The target is pyruvoyl-dependent arginine decarboxylase.

Target sequence: MPRIRIAWGSGVAPTEMAAYDAALADANVHNYNLIRVSSVIPADATVSPVDTAPDLGPAGNTLTVVEARGQTAGPGQASAGLAWAPRDGAPGLFYEAADETTPDDVADRVTTGITAGMDVRDWDGVEPSVRTETVTADAGEHAAAVVIAAYGDSDPVFDQ

Starting binder sequence: MEKYTVELKIRKFSDGYNQYELEIVFESGRTITIEVGFFESKDRSKALELLFEIYRNLEKKLR

All structures and outcomes described here were computed, and none was measured experimentally.

The first step was F52L+I54L, in the binder's helix. Phe52 had no steady contact with the target, whereas Ile54 nestled against target Asn33, Ile35, Thr62 and Val157. The modelled interface deteriorated, and the starting design remained the parent sequence. The variant could not be placed reliably on the target. Leucine may fit this site less well than isoleucine, or losing Phe52 may have disturbed the binder's fold.

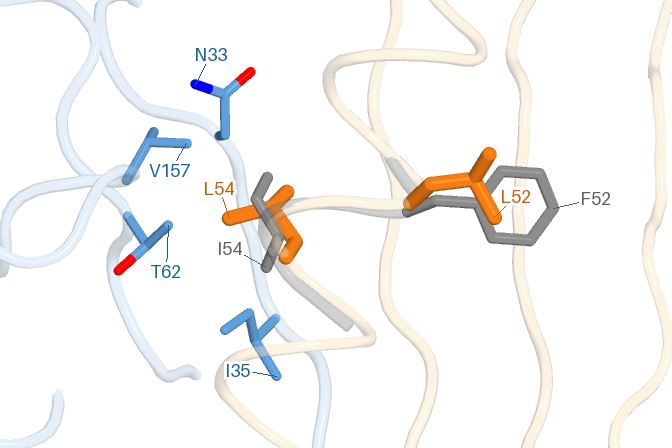
F52L+I54L near target Asn33, Ile35, Thr62 and Val157, with old side chains gray, new ones orange and target residues blue. These views use one predicted model apiece and draw its polar contacts as dashes; only those that persist from model to model count as bonds in the text.

R63Q changed the binder's last residue, which made no lasting target contact. Predicted binding stayed about the same, and the mutation was not kept. Gln63 was equally uninvolved, so the charge here seemed to matter little.

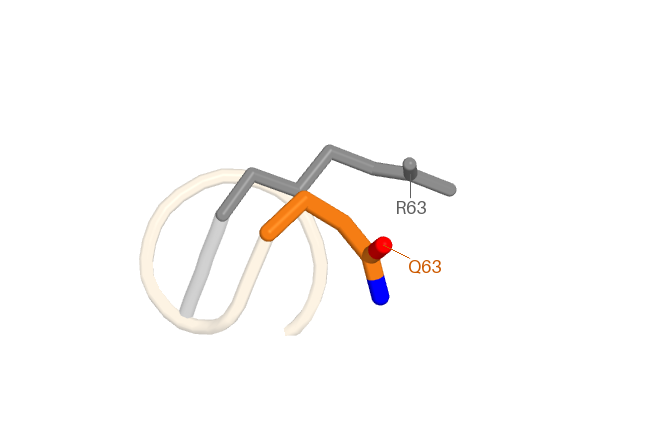
R63Q, with no target residue near enough to be drawn.

Y17F removed the hydroxyl from a residue of the binder's second strand that leaned on target Met17. The modelled interface held level, and the parent sequence stayed. Phe17 made the same contact, suggesting that the ring alone sufficed.

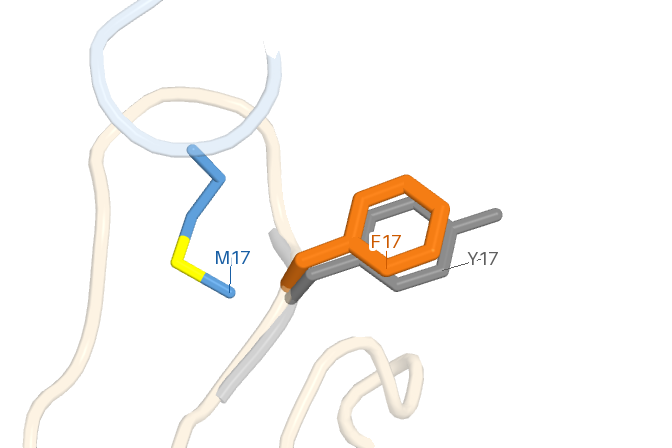
Y17F beside target Met17.

Next came E35Y, in the third strand. Binder Glu35 paired through its backbone with target Leu34 and formed salt bridges with target Arg36 and Arg69, though it also lay near the like-charged target Glu67. The variant was a poorer predicted binder and was dropped. No dependable binding arrangement emerged, perhaps because a bulky ring could not be accommodated among these polar side chains.

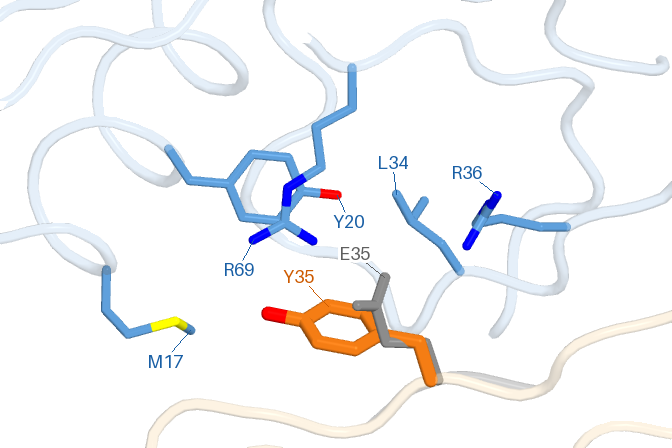
E35Y with target Met17, Tyr20, Leu34, Arg36 and Arg69.

T33I+F38P+R63Q followed. Binder Thr33 lay against target Arg36 and shared backbone hydrogen bonding with it, binder Phe38 covered target Met17, Tyr20 and Asp21, and Arg63 was free. Predicted binding hardly moved, and none of the mutations was retained. Ile33 preserved both interactions, while Pro38 reached only Met17. Binder Gln19 gained contact with that methionine as binder Tyr17 lost it. The large ring at position 38 thus appeared dispensable, at least in this combination.

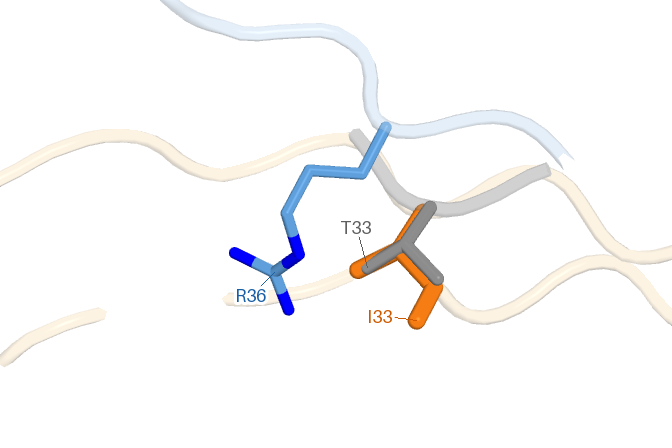
T33I against target Arg36.

N18D put a negative charge on a second-strand position with no steady target contact. The result was an equivalent predicted binder, leaving the parent sequence in place. Asp18 only grazed target Met17, probably too lightly to matter.

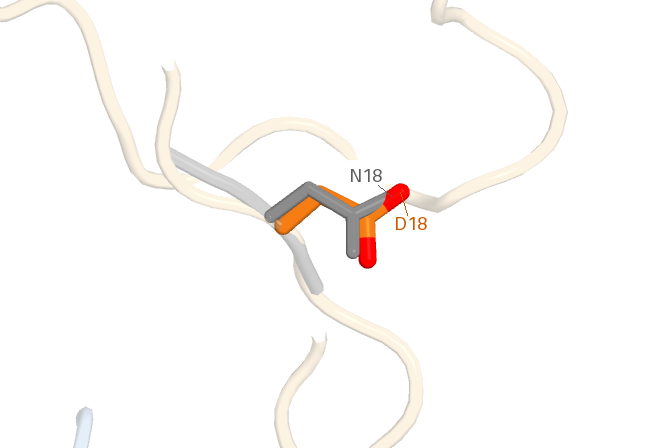
N18D, with no target residue within drawing range.

The next step combined F13Y+D15Q+I54E. Binder Phe13 rested on target Glu16 and Met17, binder Asp15 touched and hydrogen-bonded to target Thr15, and Ile54 filled the site around target Ile35 and Val157. The set was predicted to weaken binding and was discarded. The complex could not be modelled with confidence. Burying a carboxylate among largely nonpolar neighbors at position 54 is a plausible cause, but the other mutations may have contributed.

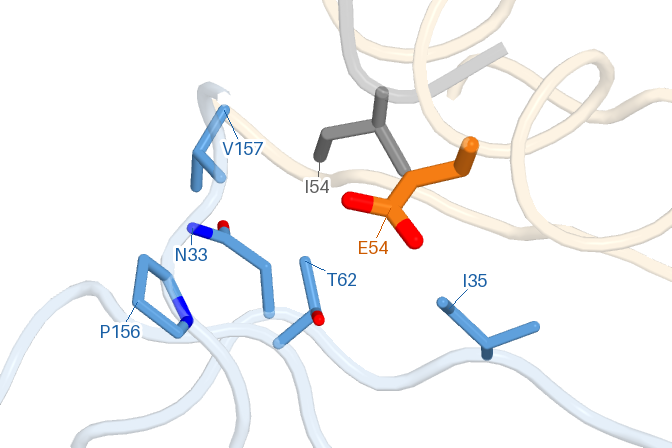
I54E among target Asn33, Ile35, Thr62, Pro156 and Val157.

Q19E+E35N moved a negative charge from one binder strand to another. Gln19 had only brushed target Tyr20 and Arg69, while Glu35 bridged target Arg36 and Arg69. The modelled interface was essentially no better or worse, so the pair was not adopted. Glu19 formed its own salt bridge with Arg69, Asn35 kept just the backbone link to target Leu34, and binder Val36 lost touch with target Asn33. Gains and losses may have cancelled, but an acid at position 35 was evidently not obligatory.

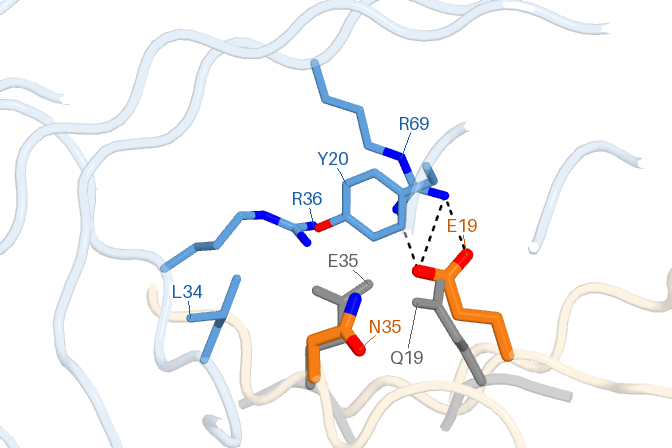
Q19E+E35N with target Tyr20, Leu34, Arg36 and Arg69.

I32D+F38E replaced hydrophobic residues with acids. Binder Ile32 had sat against target Val37, and Phe38 against target Met17, Tyr20 and Asp21. This gave a poorer predicted binder, which was set aside. Its position on the target was uncertain. Either mutation could be responsible, since aspartate is a poor partner for valine and a poor strand former, and glutamate might be repelled by Asp21.

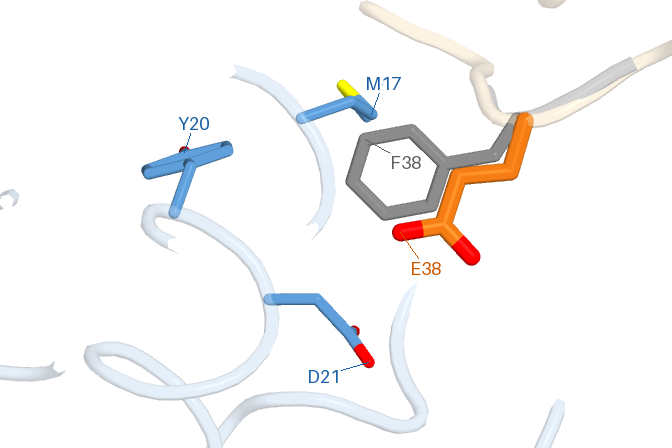
F38E near target Met17, Tyr20 and Asp21.

In the helix, L50Q+E53L altered Leu50, which touched target Val157, and Glu53, which lay along target Val157 and Phe158. The modelled interface deteriorated, and the parent sequence stood. No trustworthy complex was obtained. Position 50 may need a nonpolar side chain that a leucine one turn away cannot replace, although Leu53 could itself have fitted badly.

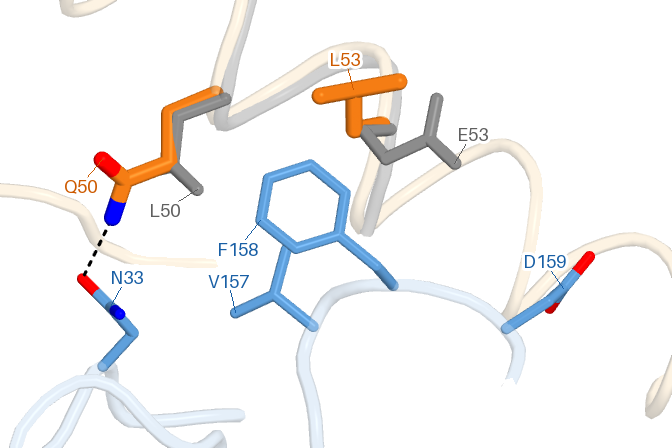
L50Q+E53L with target Asn33, Val157, Phe158 and Asp159.

R11W+T33H+I54Y introduced aromatic rings. Binder Arg11 had been close to the like-charged target Arg69, Thr33 had paired with target Arg36, and Ile54 had occupied the site lined by target Asn33, Ile35, Thr62 and Val157. The mutations were predicted to weaken binding and were not kept. The binder found no well-defined placement. Tyrosine may have overfilled the site, consistent with a close fit around isoleucine, but its effect was not isolated.

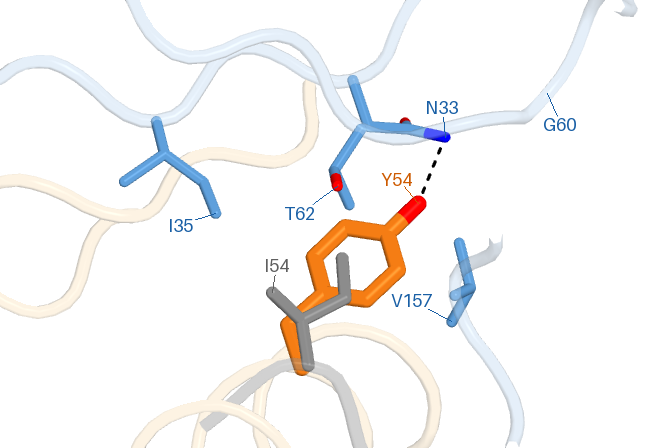
I54Y among target Asn33, Ile35, Gly60, Thr62 and Val157.

Q19L+E35Q+F38P came next. In the parent sequence, Gln19 skimmed target Tyr20 and Arg69, Glu35 sat between the target's arginines and its Glu67, and Phe38 covered target Met17, Tyr20 and Asp21. The modelled interface improved greatly, and this variant became the parent sequence. Leu19 and Pro38 both contacted target Met17, while binder Tyr17 left it. Gln35 hydrogen-bonded to target Tyr20 and Arg36 and kept the backbone pairing with Leu34. Leucine plausibly suited the greasy methionine, and glutamine offered glutamate's reach without repelling Glu67. F38P had appeared earlier in a neutral set, which hints at the other mutations or their combination as the source of the gain.

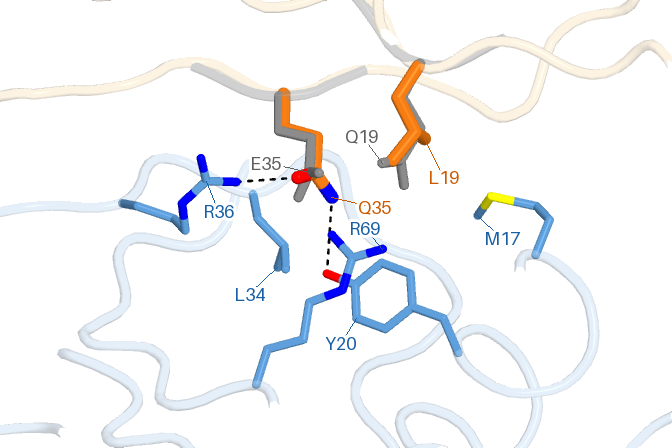
Q19L+E35Q with target Met17, Tyr20, Leu34, Arg36 and Arg69.

F13M+Q35D changed the binder ring lying on target Glu16 and Met17 and the amide bonded to target Tyr20 and Arg36. The variant was a far poorer predicted binder and was dropped. It could not be docked convincingly. Aspartate is shorter than glutamine and restores a negative charge near target Glu67, while methionine lacks phenylalanine's flat face, so either could have done the damage.

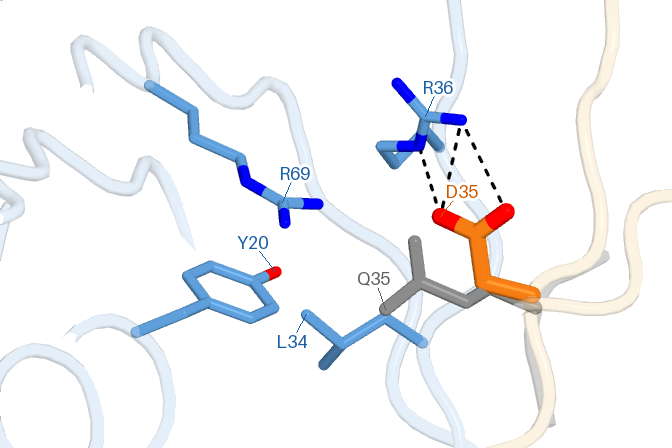
Q35D with target Tyr20, Leu34, Arg36 and Arg69.

R11E+T31I+T33G involved binder Arg11, near target Arg69, and the third-strand residues Thr31 and Thr33, whose backbones paired with target Ser38 and Arg36 respectively. Thr33 also supported the Arg36 side chain. The set was predicted to weaken binding, so the parent sequence was unchanged. Glu11 formed a salt bridge with Arg69 and the backbone bonds survived, but Gly33 offered Arg36 no side chain to lie against, and binder Gln35 lost its hydrogen bond to that arginine. A flexible glycine may have loosened this region, though Ile31 was not cleared of blame.

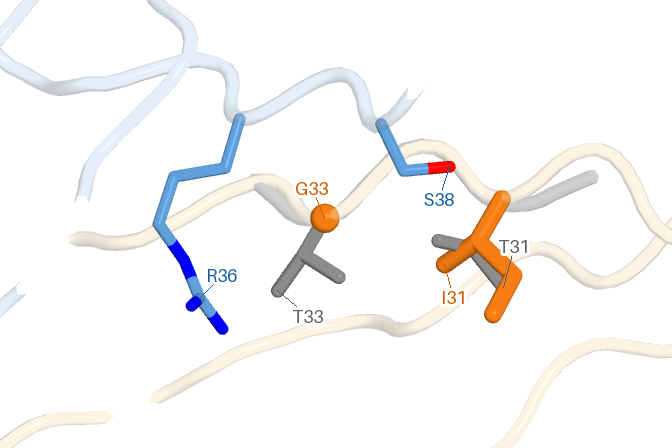
T31I+T33G beside target Arg36 and Ser38.

I34N+Q35S altered neighbors on the same strand. Binder Ile34 made only glancing contact with target Leu34 and Ile35, and Gln35 bonded to target Tyr20 and Arg36. The modelled interface deteriorated sharply, and both mutations were discarded. The prediction settled on no reliable complex. Serine was probably too short for glutamine's hydrogen bonds, and asparagine may have destabilized the strand or the binder's core.

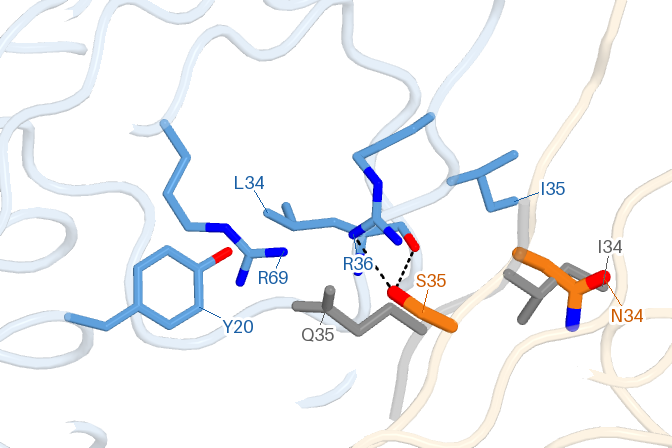
I34N+Q35S with target Tyr20, Leu34, Ile35, Arg36 and Arg69.

R11E+E53A paired the charge reversal facing target Arg69 with a trimming of binder Glu53, which lay along target Val157 and Phe158. The result was a better predicted binder and became the parent sequence. Glu11 formed a salt bridge with Arg69, and Ala53 still touched Phe158. Elsewhere, binder Ser14 gained a backbone hydrogen bond to target Glu16, binder Asp15 bonded to the backbone of target Met17, and binder Tyr17 regained contact with that methionine. Turning repulsion into attraction was a likely contributor, although this step alone could not separate the mutations.

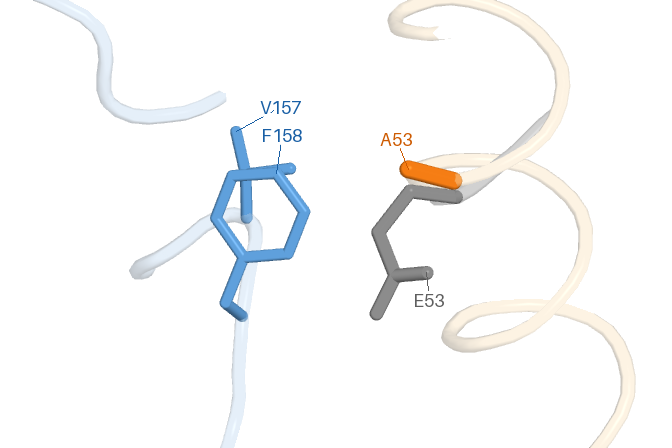
E53A beside target Val157 and Phe158.

E11R then reverted the binder glutamate that bridged to target Arg69, leaving Ala53 in place. The modelled interface deteriorated, and Glu11 was retained. Arg11 again set one positive charge beside another. This single mutation showed that the predictions preferred glutamate to arginine here, and suggested that the earlier loss with R11E+T31I+T33G arose from the threonine mutations.

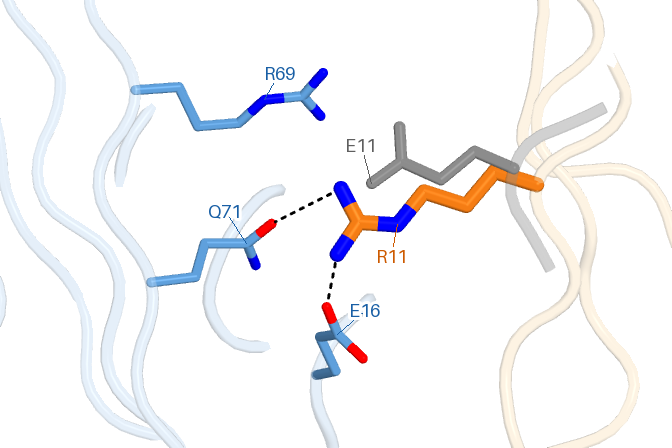
E11R with target Glu16, Arg69 and Gln71.

E21H replaced a second-strand glutamate of the binder that formed a salt bridge with target Arg36. It was predicted to strengthen binding and was carried into the parent sequence. His21 hydrogen-bonded to Arg36 instead, while binder Asp15 lost its bond to the backbone of target Met17. These contacts do not readily explain the gain, but a neutral histidine can accept a hydrogen bond from arginine at a lower cost in shed water than a carboxylate.

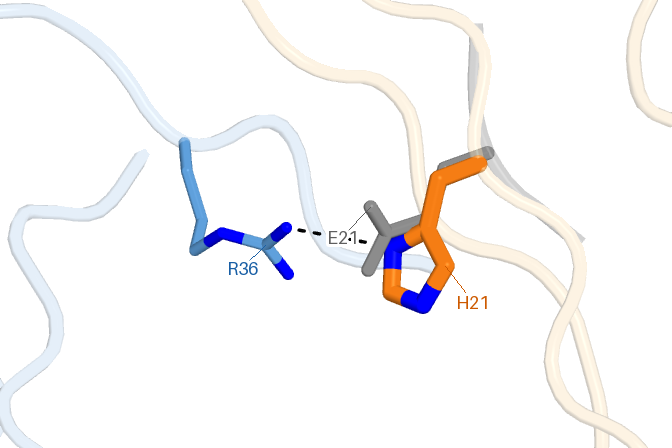
E21H beside target Arg36.

E11M+F13W changed binder Glu11, the partner of target Arg69, and Phe13, which rested on target Glu16 and Met17. The pair was predicted to weaken binding severely and was not kept. Met11 made no steady contact, Trp13 touched the same residues as phenylalanine had, and binder His21 lost its hydrogen bond to target Arg36. The missing salt bridge probably mattered, and the larger ring may also have shifted the sheet.

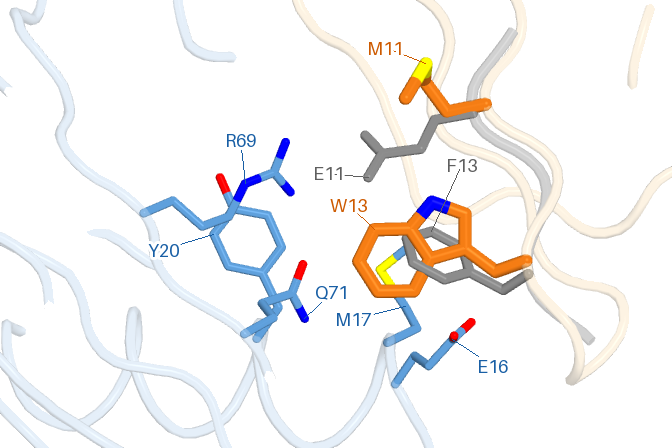
E11M+F13W with target Glu16, Met17, Tyr20, Arg69 and Gln71.

The best design overall carried R11E+Q19L+E21H+E35Q+F38P+E53A. It was a far better predicted binder than the starting design, with a confidently modelled interface.

Final binder sequence: MEKYTVELKIEKFSDGYNLYHLEIVFESGRTITIQVGPFESKDRSKALELLFAIYRNLEKKLR

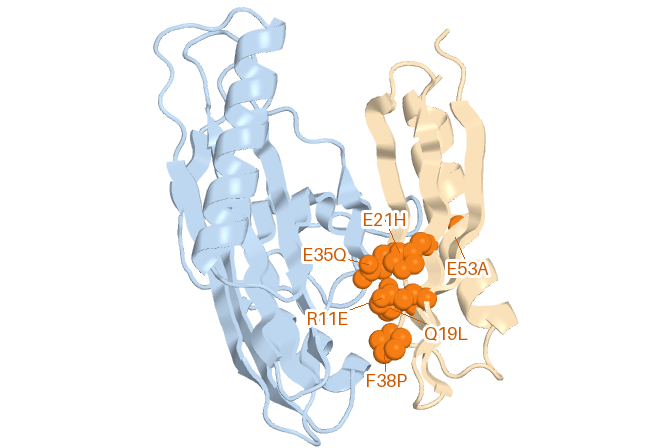
The final complex, with the target pale blue, the binder pale orange and side chains that differ from the start shown as orange spheres.

For this target, the predictions favor a binder strand whose backbone at positions 31, 33 and 35 pairs with target Ser38, Arg36 and Leu34. Along it, they favor a hydrophobic residue at 32 against target Val37 and a beta-branched one at 33, such as threonine or isoleucine, against Arg36. The target's arginines appear to want different partners. Arg69 was best served by an acid at binder position 11, whereas Arg36 did well with hydrogen bonds from binder His21 and Gln35, the latter also reaching target Tyr20.

Around target Met17, the favored cover is nonpolar, supplied by binder Phe13, Leu19 and Pro38, with binder Asp15 hydrogen-bonding to nearby target Thr15. On the helix, the predictions favor keeping Ile54 against target Asn33, Ile35, Thr62 and Val157, and Leu50 against Val157. Alanine suffices at 53 beside target Phe158, while binder Asn57 bonds to the Val157 backbone and Lys60 pairs with target Asp159.

The clearest things to avoid, each tested alone, are arginine at binder position 11 and tyrosine at 35. The predictions also disfavored every set that replaced Phe13 or Ile54, put a polar or charged residue at 32, 34 or 50, placed glycine at 33, or shortened Gln35 to aspartate or serine. Those mutations always came with others, so their individual costs remain uncertain.